Design review of a nanobody against a Bacteroidota methyltransferase-related protein

The target was a methylated-DNA-[protein]-cysteine S-methyltransferase DNA binding domain-containing protein from Bacteroidota, or possibly one domain of it: MIPRNPTEAQRNFFQEVHEVVRLVPAGRVTTYGAIAHYLGARHGARMVGWAMMAAHTADGYVPAHRVINRNGQLTGRLHFATPTAMQEALEAEGVRVIEDEVQEFKRLFWDPTAELE

The starting binder was a 124-residue nanobody: QVQLQESGGGLVQPGGSLRLSCAASGFTVSDYVMSWVRQAPEKGLEWVSTIFPGDFPSYYKDSVKGRFTVSRDNAKNTLYLQMNSLKPEDAAQYYCAREDFSGIGGPFSGSVLRGQGTQVTVSS

The predicted pose of the binder on its target:
């Protein structure tokens, strides 16, 4: 019996997520769910979250700070270099963050399904 | 009832090795994304490494890549961090953490469960 190669399929999905995130413009944000929907939704926002944890060590730059939850919250901030690094990266791009929540989220939201068609 | 208990810290010379353990109770380690984080005095928490359920690759902060290895023993419900070639900048309180996934806010929602930590001191 030939063993399944689970890491190849997983790496392909993670790379697809990272490629979408690289296209999010500075000063805009997207969500785990929006990325999952764009990529076919079979894995859902949970697997996008896993891919985003991997983004900090991916080959090439991935602007992980631009991916937030559907409520505009910086739930991924612990995986950045410091507790405030995610907020600082967003603020450097003109995105205001108050109590770990992106302000004007509806205006700043970048939906890959709408933007990449 | 849900608890994490870190152990295995201590004093080591530069270039030395330590293996940290994280014993979990009240949940199954292999069902969750688990991370090691650390905190040096007067600094914030710093992410070190992450291990995923299943056969996903583990990931490491650049400054520890090649020196640290995260693993788990599912039979003992325990997470490990093997630390080799230790440097003074690795000195910190080390915590294991269960990443919180909830459906309402997506991954990383809510508080991160962690233990009390274990101290690693590196001195010549």
């Amino acid at each position: 019996m030939i063993p399944r190669n689970p890491t190849e399929a997983q790496r392909n999905f993670f790379q697809e997520v990272h490629e979408v995130v690289r296209l999010v413009p500075a000063g805009r944000v997207t969500t785990y769910g929006a990325i999952a929907h764009y990529l076919g939704a079979r894995h859902g926002a949970r697997m996008v979250g896993w891919a985003m944890m991997a983004a900090h060590t991916a080959d090439g730059y991935v602007p992980a700070h631009r991916v937030i939850n559907r409520n505009g919250q910086l739930t991924g901030r612990l995986h950045f270099a410091t507790p405030t690094a995610m907020q600082e990266a967003l603020e450097a791009e003109g995105v205001r963050v108050i109590e770990d929540e992106v302000q004007e989220f509806k205006r700043l939201f970048w939906d890959p399904t709408a933007e990449l068609e | 009832q849900v608890q994490l208990q870190e152990s295995g810290g201590g004093l080591v010379q530069p270039g030395g090795s330590l293996r940290l353990s994280c014993a979990a109770s009240g949940f199954t380690v292999s069902d969750y994304v688990m991370s090691w984080v650390r905190q040096a005095p007067e600094k914030g928490l710093e992410w070190v490494s992450t291990i995923f359920p299943g056969d996903f690759p583990s990931y490491y902060k650049d400054s520890v890549k090649g020196r640290f290895t995260v693993s788990r023993d599912n039979a003992k419900n325990t997470l490990y961090l093997q630390m080799n070639s230790l440097k003074p900048e690795d000195a910190a309180q080390y915590y294991c953490a269960r990443e919180d996934f909830s459906g309402i806010g997506g991954p990383f929602s809510g508080s991160v469960l962690r233990g009390q930590g274990t101290q690693v001191t590196v001195s010549s």

The site took in target helices bearing Gln10, Phe14, Tyr32, Ala45, Arg46, Met47, Gly49, Trp50, Met53, Ala54, Leu78 and His79, and loops bearing Asn69, Arg70 and Thr75. Numbering is sequential along each chain and follows no antibody scheme. All structures and binding changes were computed, not measured. Each round made two replacements in the running best, initially the starting nanobody, which could not be placed reliably on the target.

Round 1 made V33Y in CDR1 and S109Y in CDR3, where neither original residue had a known partner. Predicted binding was worse than that of the running best. The added aromatic rings left the pose uncertain.

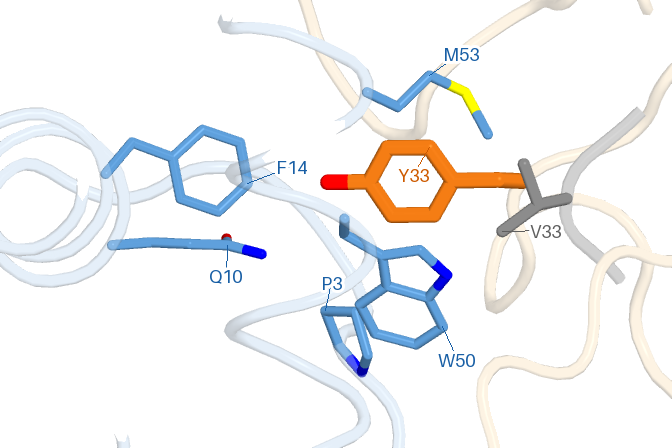
V33Y is shown with target Phe14, Trp50 and Met53, with the old side chain gray, the new one orange and target residues blue. Dashes in these pictures mark polar contacts in a single prediction; some don't hold up in repeat predictions, and the text doesn't count them.

Round 2 paired V33Y with S109W, a still larger ring. The predicted effect was weaker binding. No dependable contacts emerged, and the shared Tyr33 was never tested alone.

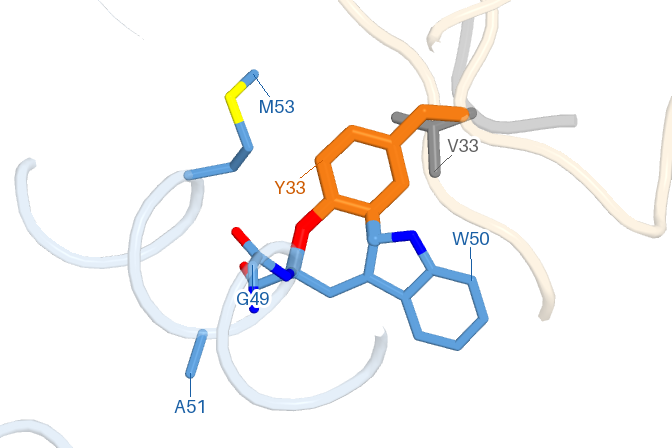
V33Y is shown with target Gly49, Trp50 and Met53.

Round 3 exchanged two CDR2 rings for an aliphatic and a positive side chain through F52L and F56R. The modelled complex was weaker, with its geometry still unresolved.

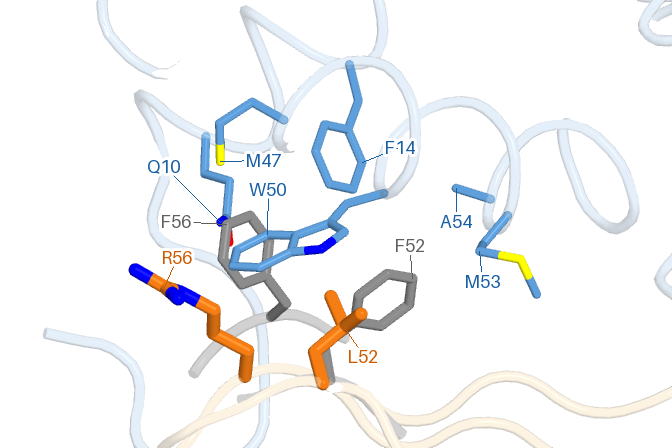
F52L and F56R are shown with target Gln10, Phe14, Trp50 and Met53.

Round 4 made D55Y and Y59M, removing a charge from CDR2 and relocating a tyrosine. Computed binding fell below that of the running best, without a settled pose to explain why.

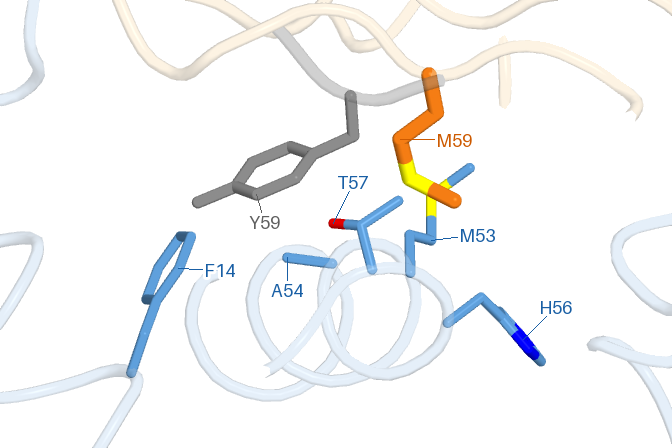
Y59M is shown with target Met53, Ala54 and Thr57.

Round 5 shrank two phenylalanines through F52S in CDR2 and F108I in CDR3. Binding was expected to weaken, and the nanobody's placement stayed doubtful.

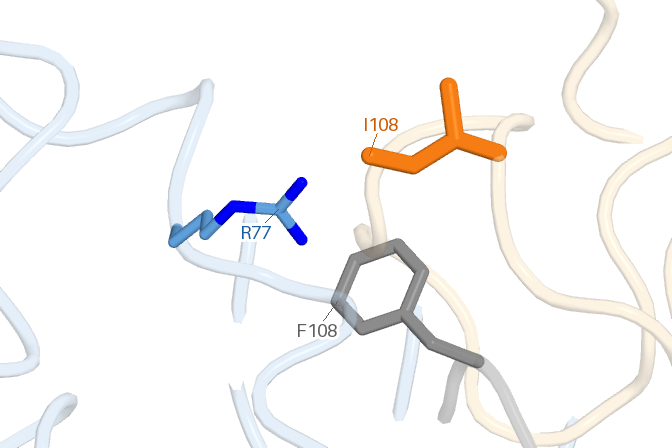
F108I is shown with target Arg77, the old binder overlaid on the new pose.

Round 6 enlarged two serines through S35I in CDR1 and S109R in CDR3. The predicted complex was weaker and again offered no trustworthy contacts.

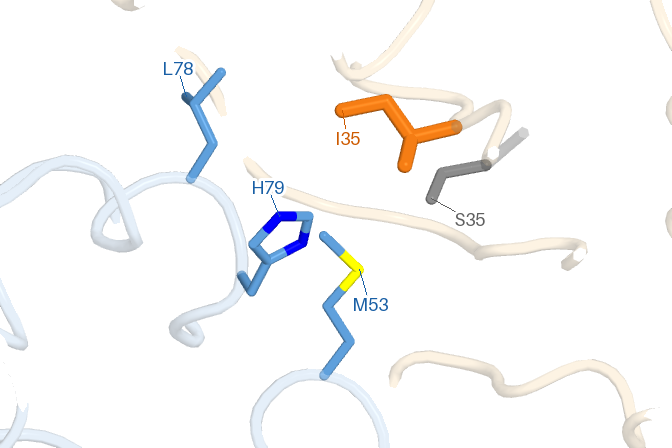
S35I is shown with target Met53, Leu78 and His79.

Round 7 added a ring to CDR1 and took one from CDR3 through V33F and F108N. Modelled binding was poorer than that of the running best, and the pose remained undefined.

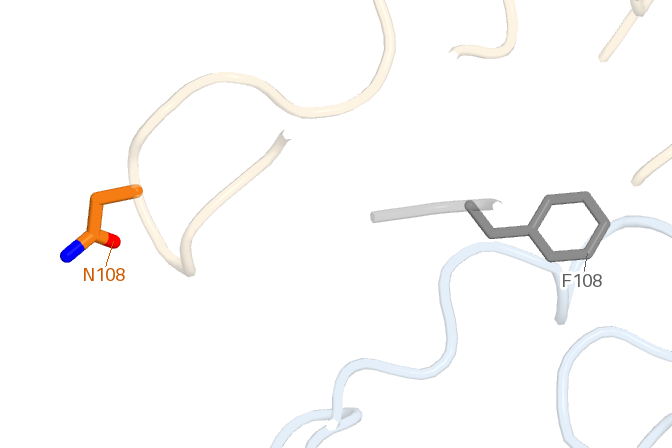
F108N is shown with the old binder overlaid on the new pose and no target residue near enough to draw.

Round 8 made E99D and G105N in CDR3, shortening an acid and giving a glycine position a neutral amide. Predicted binding was neither stronger nor weaker, so the starting design stayed. A pose did emerge, with hydrogen bonds from binder Asp99 to target His79 and, involving backbone, from binder Asn105 to target Thr75.

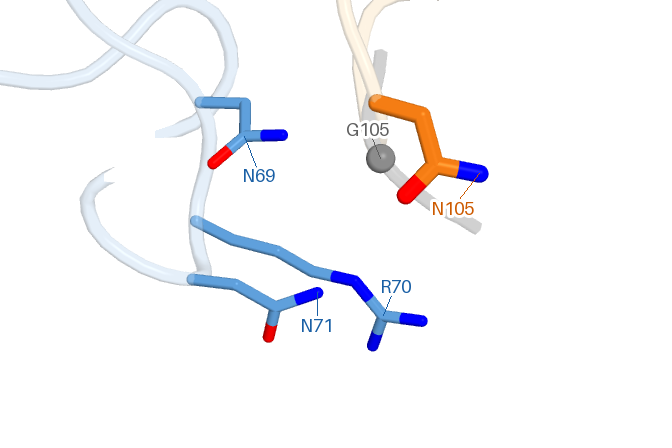
G105N is shown with target Asn69, Arg70 and Asn71.

Round 9 replaced two CDR2 aromatics with polar residues through F52R and Y59T. The computed complex was weaker, and too uncertain in structure to interpret.

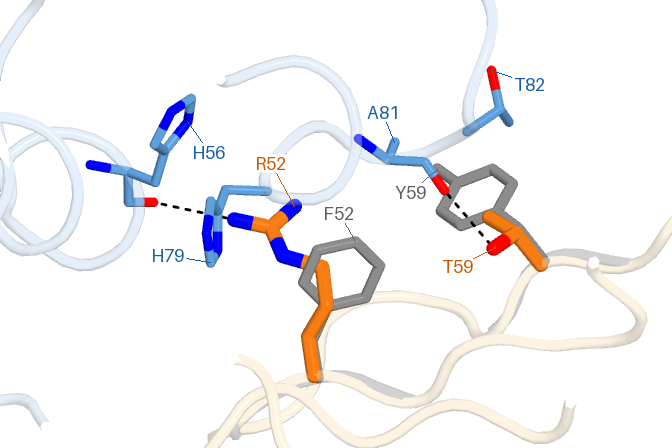
F52R and Y59T are shown with target His56, His79 and Ala81, the old binder overlaid on the new pose.

Round 10 combined V33F with P107Y in CDR3. Predicted binding was worse than that of the running best, with no reliable pose. Every aromatic tried at binder position 33 had now lost, though always alongside another replacement.

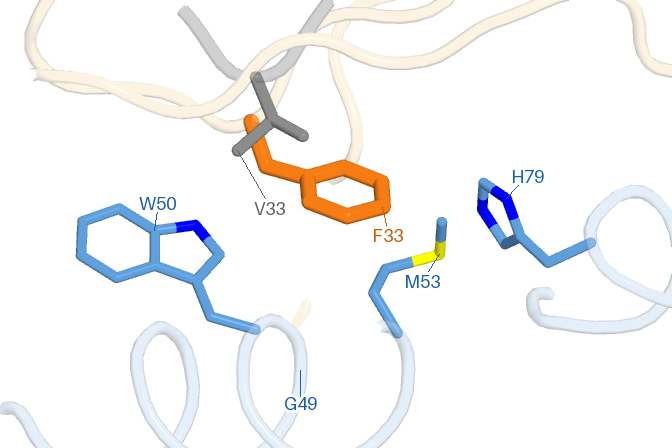
V33F is shown with target Trp50, Met53 and His79.

Round 11 made G103D and G105D, putting acids in place of two CDR3 glycines with no established contacts. The predicted effect was far stronger binding, and this became the running best. Binder Asp103 formed a salt bridge with target Arg46 and a backbone-to-backbone hydrogen bond with target Ala45. Binder Asp105 lay against target Asn69 and Arg70, forming a salt bridge with that arginine and a hydrogen bond to its backbone. Matching two positive charges probably anchored the loop, and losing two glycines may have reduced its flexibility. The two contributions could not be separated.

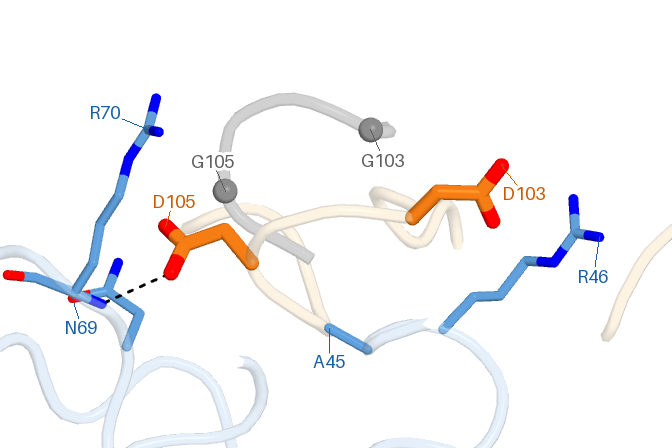
G103D and G105D are shown with target Ala45, Arg46, Asn69 and Arg70, the old binder overlaid on the new pose.

Round 12 made D103E and I104T in CDR3. Binder Asp103 had held target Ala45 and Arg46, while binder Ile104 had rested on target Arg70. The modelled complex was tighter, and both replacements were kept. Glu103 preserved the backbone bond and salt bridge, whereas Thr104 only grazed target Gly33, Ala45 and Arg70. The contacts did not clearly explain the gain. The longer acid may have reached its arginine more comfortably, or threonine may have suited the charged surroundings better than isoleucine.

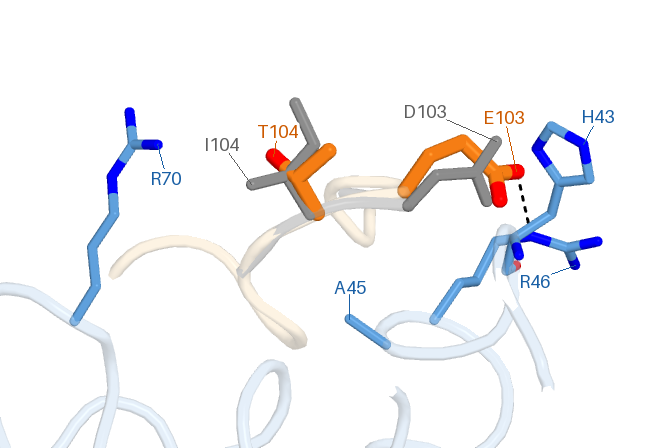
D103E and I104T are shown with target Ala45, Arg46 and Arg70.

Round 13 made E103G and S109G. Binder Glu103 had bonded to target Ala45 and Arg46, and binder Ser109 had only brushed target Thr75. Predicted binding was far worse than that of the running best. Both glycines made only faint contact, and the bonds at position 103 vanished. Binder Asp105 and Pro107 also lost their packing against target Arg70 and Thr75, respectively, although binder Phe108 gained contact with target Leu78 and His79. Removing a charged anchor while adding flexibility probably unsettled the wider loop.

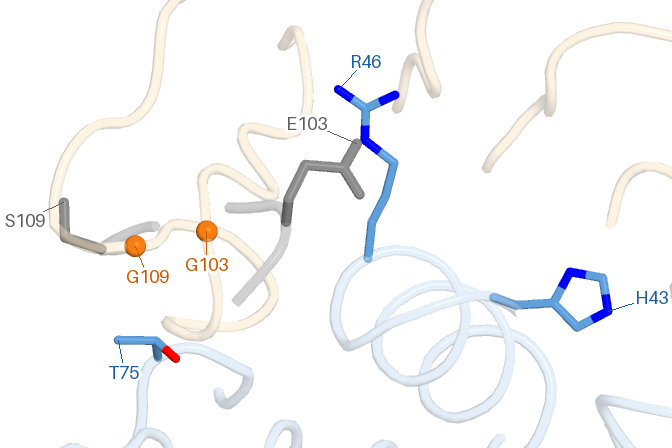
E103G and S109G are shown with target His43, Arg46 and Thr75.

Round 14 made T50Y in CDR2 and F108S in CDR3. Binder Thr50 had scarcely reached target Met53 and His79, and binder Phe108 had skimmed target Thr75. Binding was expected to weaken, and the pair was dropped. Tyr50 pressed against target Met53, Ser108 stayed marginal, and binder Pro107 gained contact with target His79. However, binder Trp47 lost its packing with target Leu78, and binder Lys61 lost a hydrogen bond to the backbone of target Ala81. The bulky tyrosine may have made its contact at its neighbours' expense.

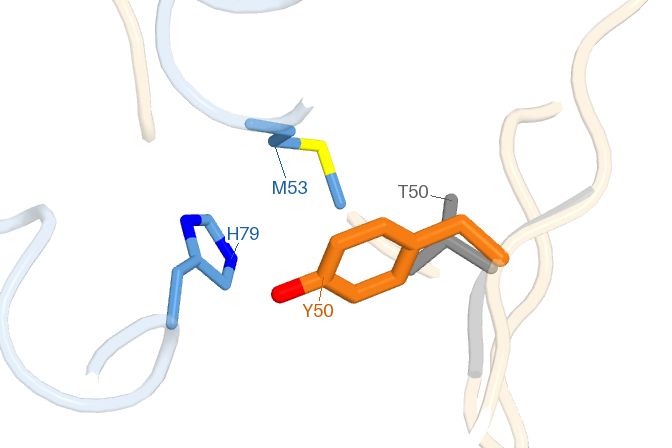
T50Y is shown with target Met53 and His79.

Round 15 made F52V and F56W in CDR2. Binder Phe52 had covered target Trp50 and Met53, and binder Phe56 had sat against target Gln10, Phe14 and Trp50. The computed complex was far weaker, so the running best stood. The pose shifted, leaving Val52 almost out of reach of the old partners and Trp56 against target Arg11, Phe14, His18, Ala54 and Ala58. Both new residues were hydrophobic, which suggested that this patch also demanded a particular size and shape.

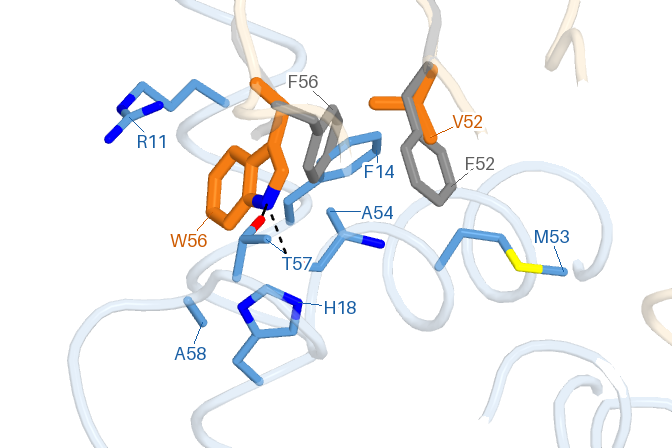
F52V and F56W are shown with target Arg11, Phe14, His18 and Met53, the old binder overlaid on the new pose.

Round 16 made F108K and S109P in CDR3, where both old residues had only light contact with target Thr75. Predicted binding was better than that of the running best, and both were carried forward. Pro109 now fitted against Thr75, while Lys108 remained peripheral. Proline may have helped through that contact and by stiffening the loop, and lysine may have suited a position where phenylalanine buried little target surface. Neither was tested alone.

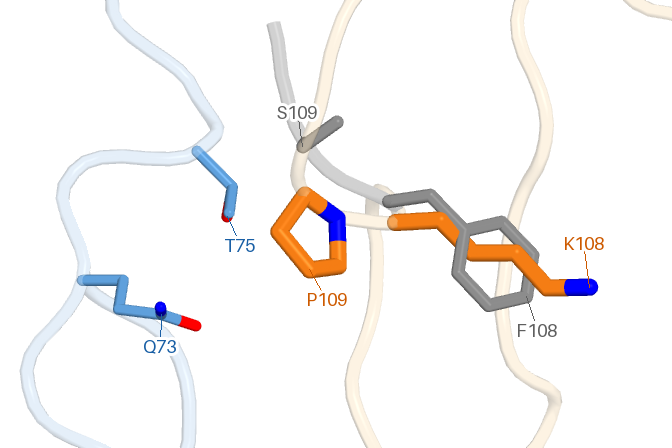
F108K and S109P are shown with target Gln73 and Thr75.

Round 17 made S102L and D105G in CDR3. Binder Ser102 had shared a backbone-to-backbone hydrogen bond with target Arg46, and binder Asp105 had engaged target Asn69 and Arg70. The computed effect was much weaker binding, and neither was kept. Both positions lost their bonds and retained only glancing contacts. Binder Glu103 lost its backbone bond to target Ala45, and the binder's framework Val37 and Trp47 lost packing with target Leu78 and a hydrogen bond to target His79, respectively. New contacts from binder Phe101, Thr104 and Pro107 evidently did not compensate. As in round 13, losing an acid anchor plausibly disturbed more than its own salt bridge, though the leucine may have contributed.

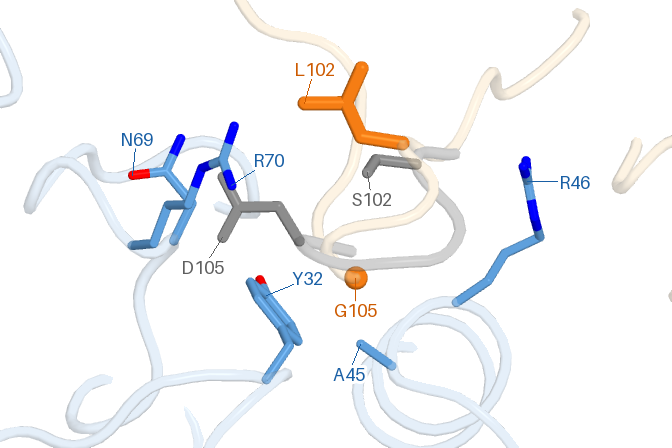
S102L and D105G are shown with target Ala45, Arg46, Asn69 and Arg70.

Round 18 made F56N in CDR2 and E99H in CDR3. Binder Phe56 had nestled among target Gln10, Phe14, Met47 and Trp50, while binder Glu99 had lain against target Met53 and His79, hydrogen bonding to the latter. The modelled complex was weaker. Asn56 kept only Gln10, to which it added a hydrogen bond. His99 retained Met53 and the bond to His79 but no longer packed against that histidine, and binder Val37 and Trp47 lost their hold on target Leu78 and His79. A small amide was probably a poor substitute for a buried ring, and His99 may have disturbed the framework contacts.

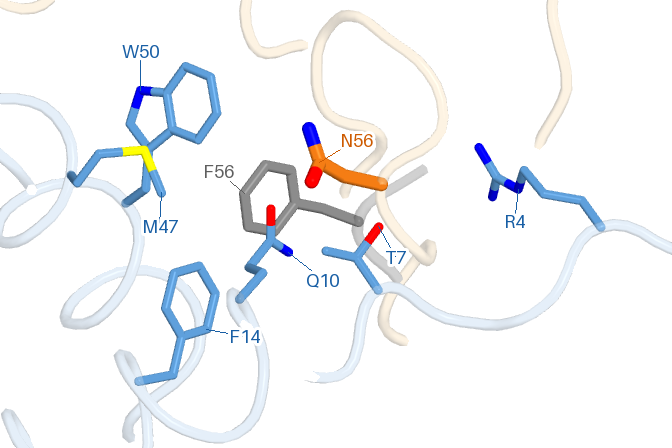
F56N is shown with target Gln10, Phe14, Met47 and Trp50.

The best design overall came from round 16 and carried G103E, I104T, G105D, F108K and S109P relative to the start. It had a confidently modelled interface and was predicted to bind far better than the starting nanobody.

Its sequence was: QVQLQESGGGLVQPGGSLRLSCAASGFTVSDYVMSWVRQAPEKGLEWVSTIFPGDFPSYYKDSVKGRFTVSRDNAKNTLYLQMNSLKPEDAAQYYCAREDFSETDGPKPGSVLRGQGTQVTVSS

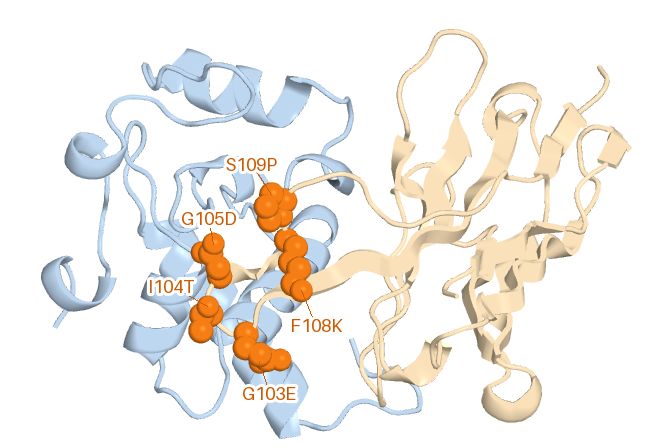
The whole final complex is shown with the target pale blue, the binder pale orange and side chains that differ from the start as orange spheres.

Above all, the predictions favored acids at binder positions 103 and 105, facing target Arg46 and Arg70, supported by backbone hydrogen bonds from binder positions 102 and 103. They also favored keeping binder Val33, Phe52, Pro53, Phe56, Tyr59 and Phe101 over the largely hydrophobic surface around target Trp50 and Met53. In the best model, binder Glu99 and Trp47 hydrogen bonded to target His79, binder Val37 met target Leu78, and binder Pro107 and Pro109 lay against target Thr75. The peripheral binder positions 104 and 108 accepted polar side chains. With the caveat that every replacement came in a pair, the predictions argued against binder glycines at 103 or 105, aromatics at 33 or 50, and exchanging the phenylalanines at 52 and 56.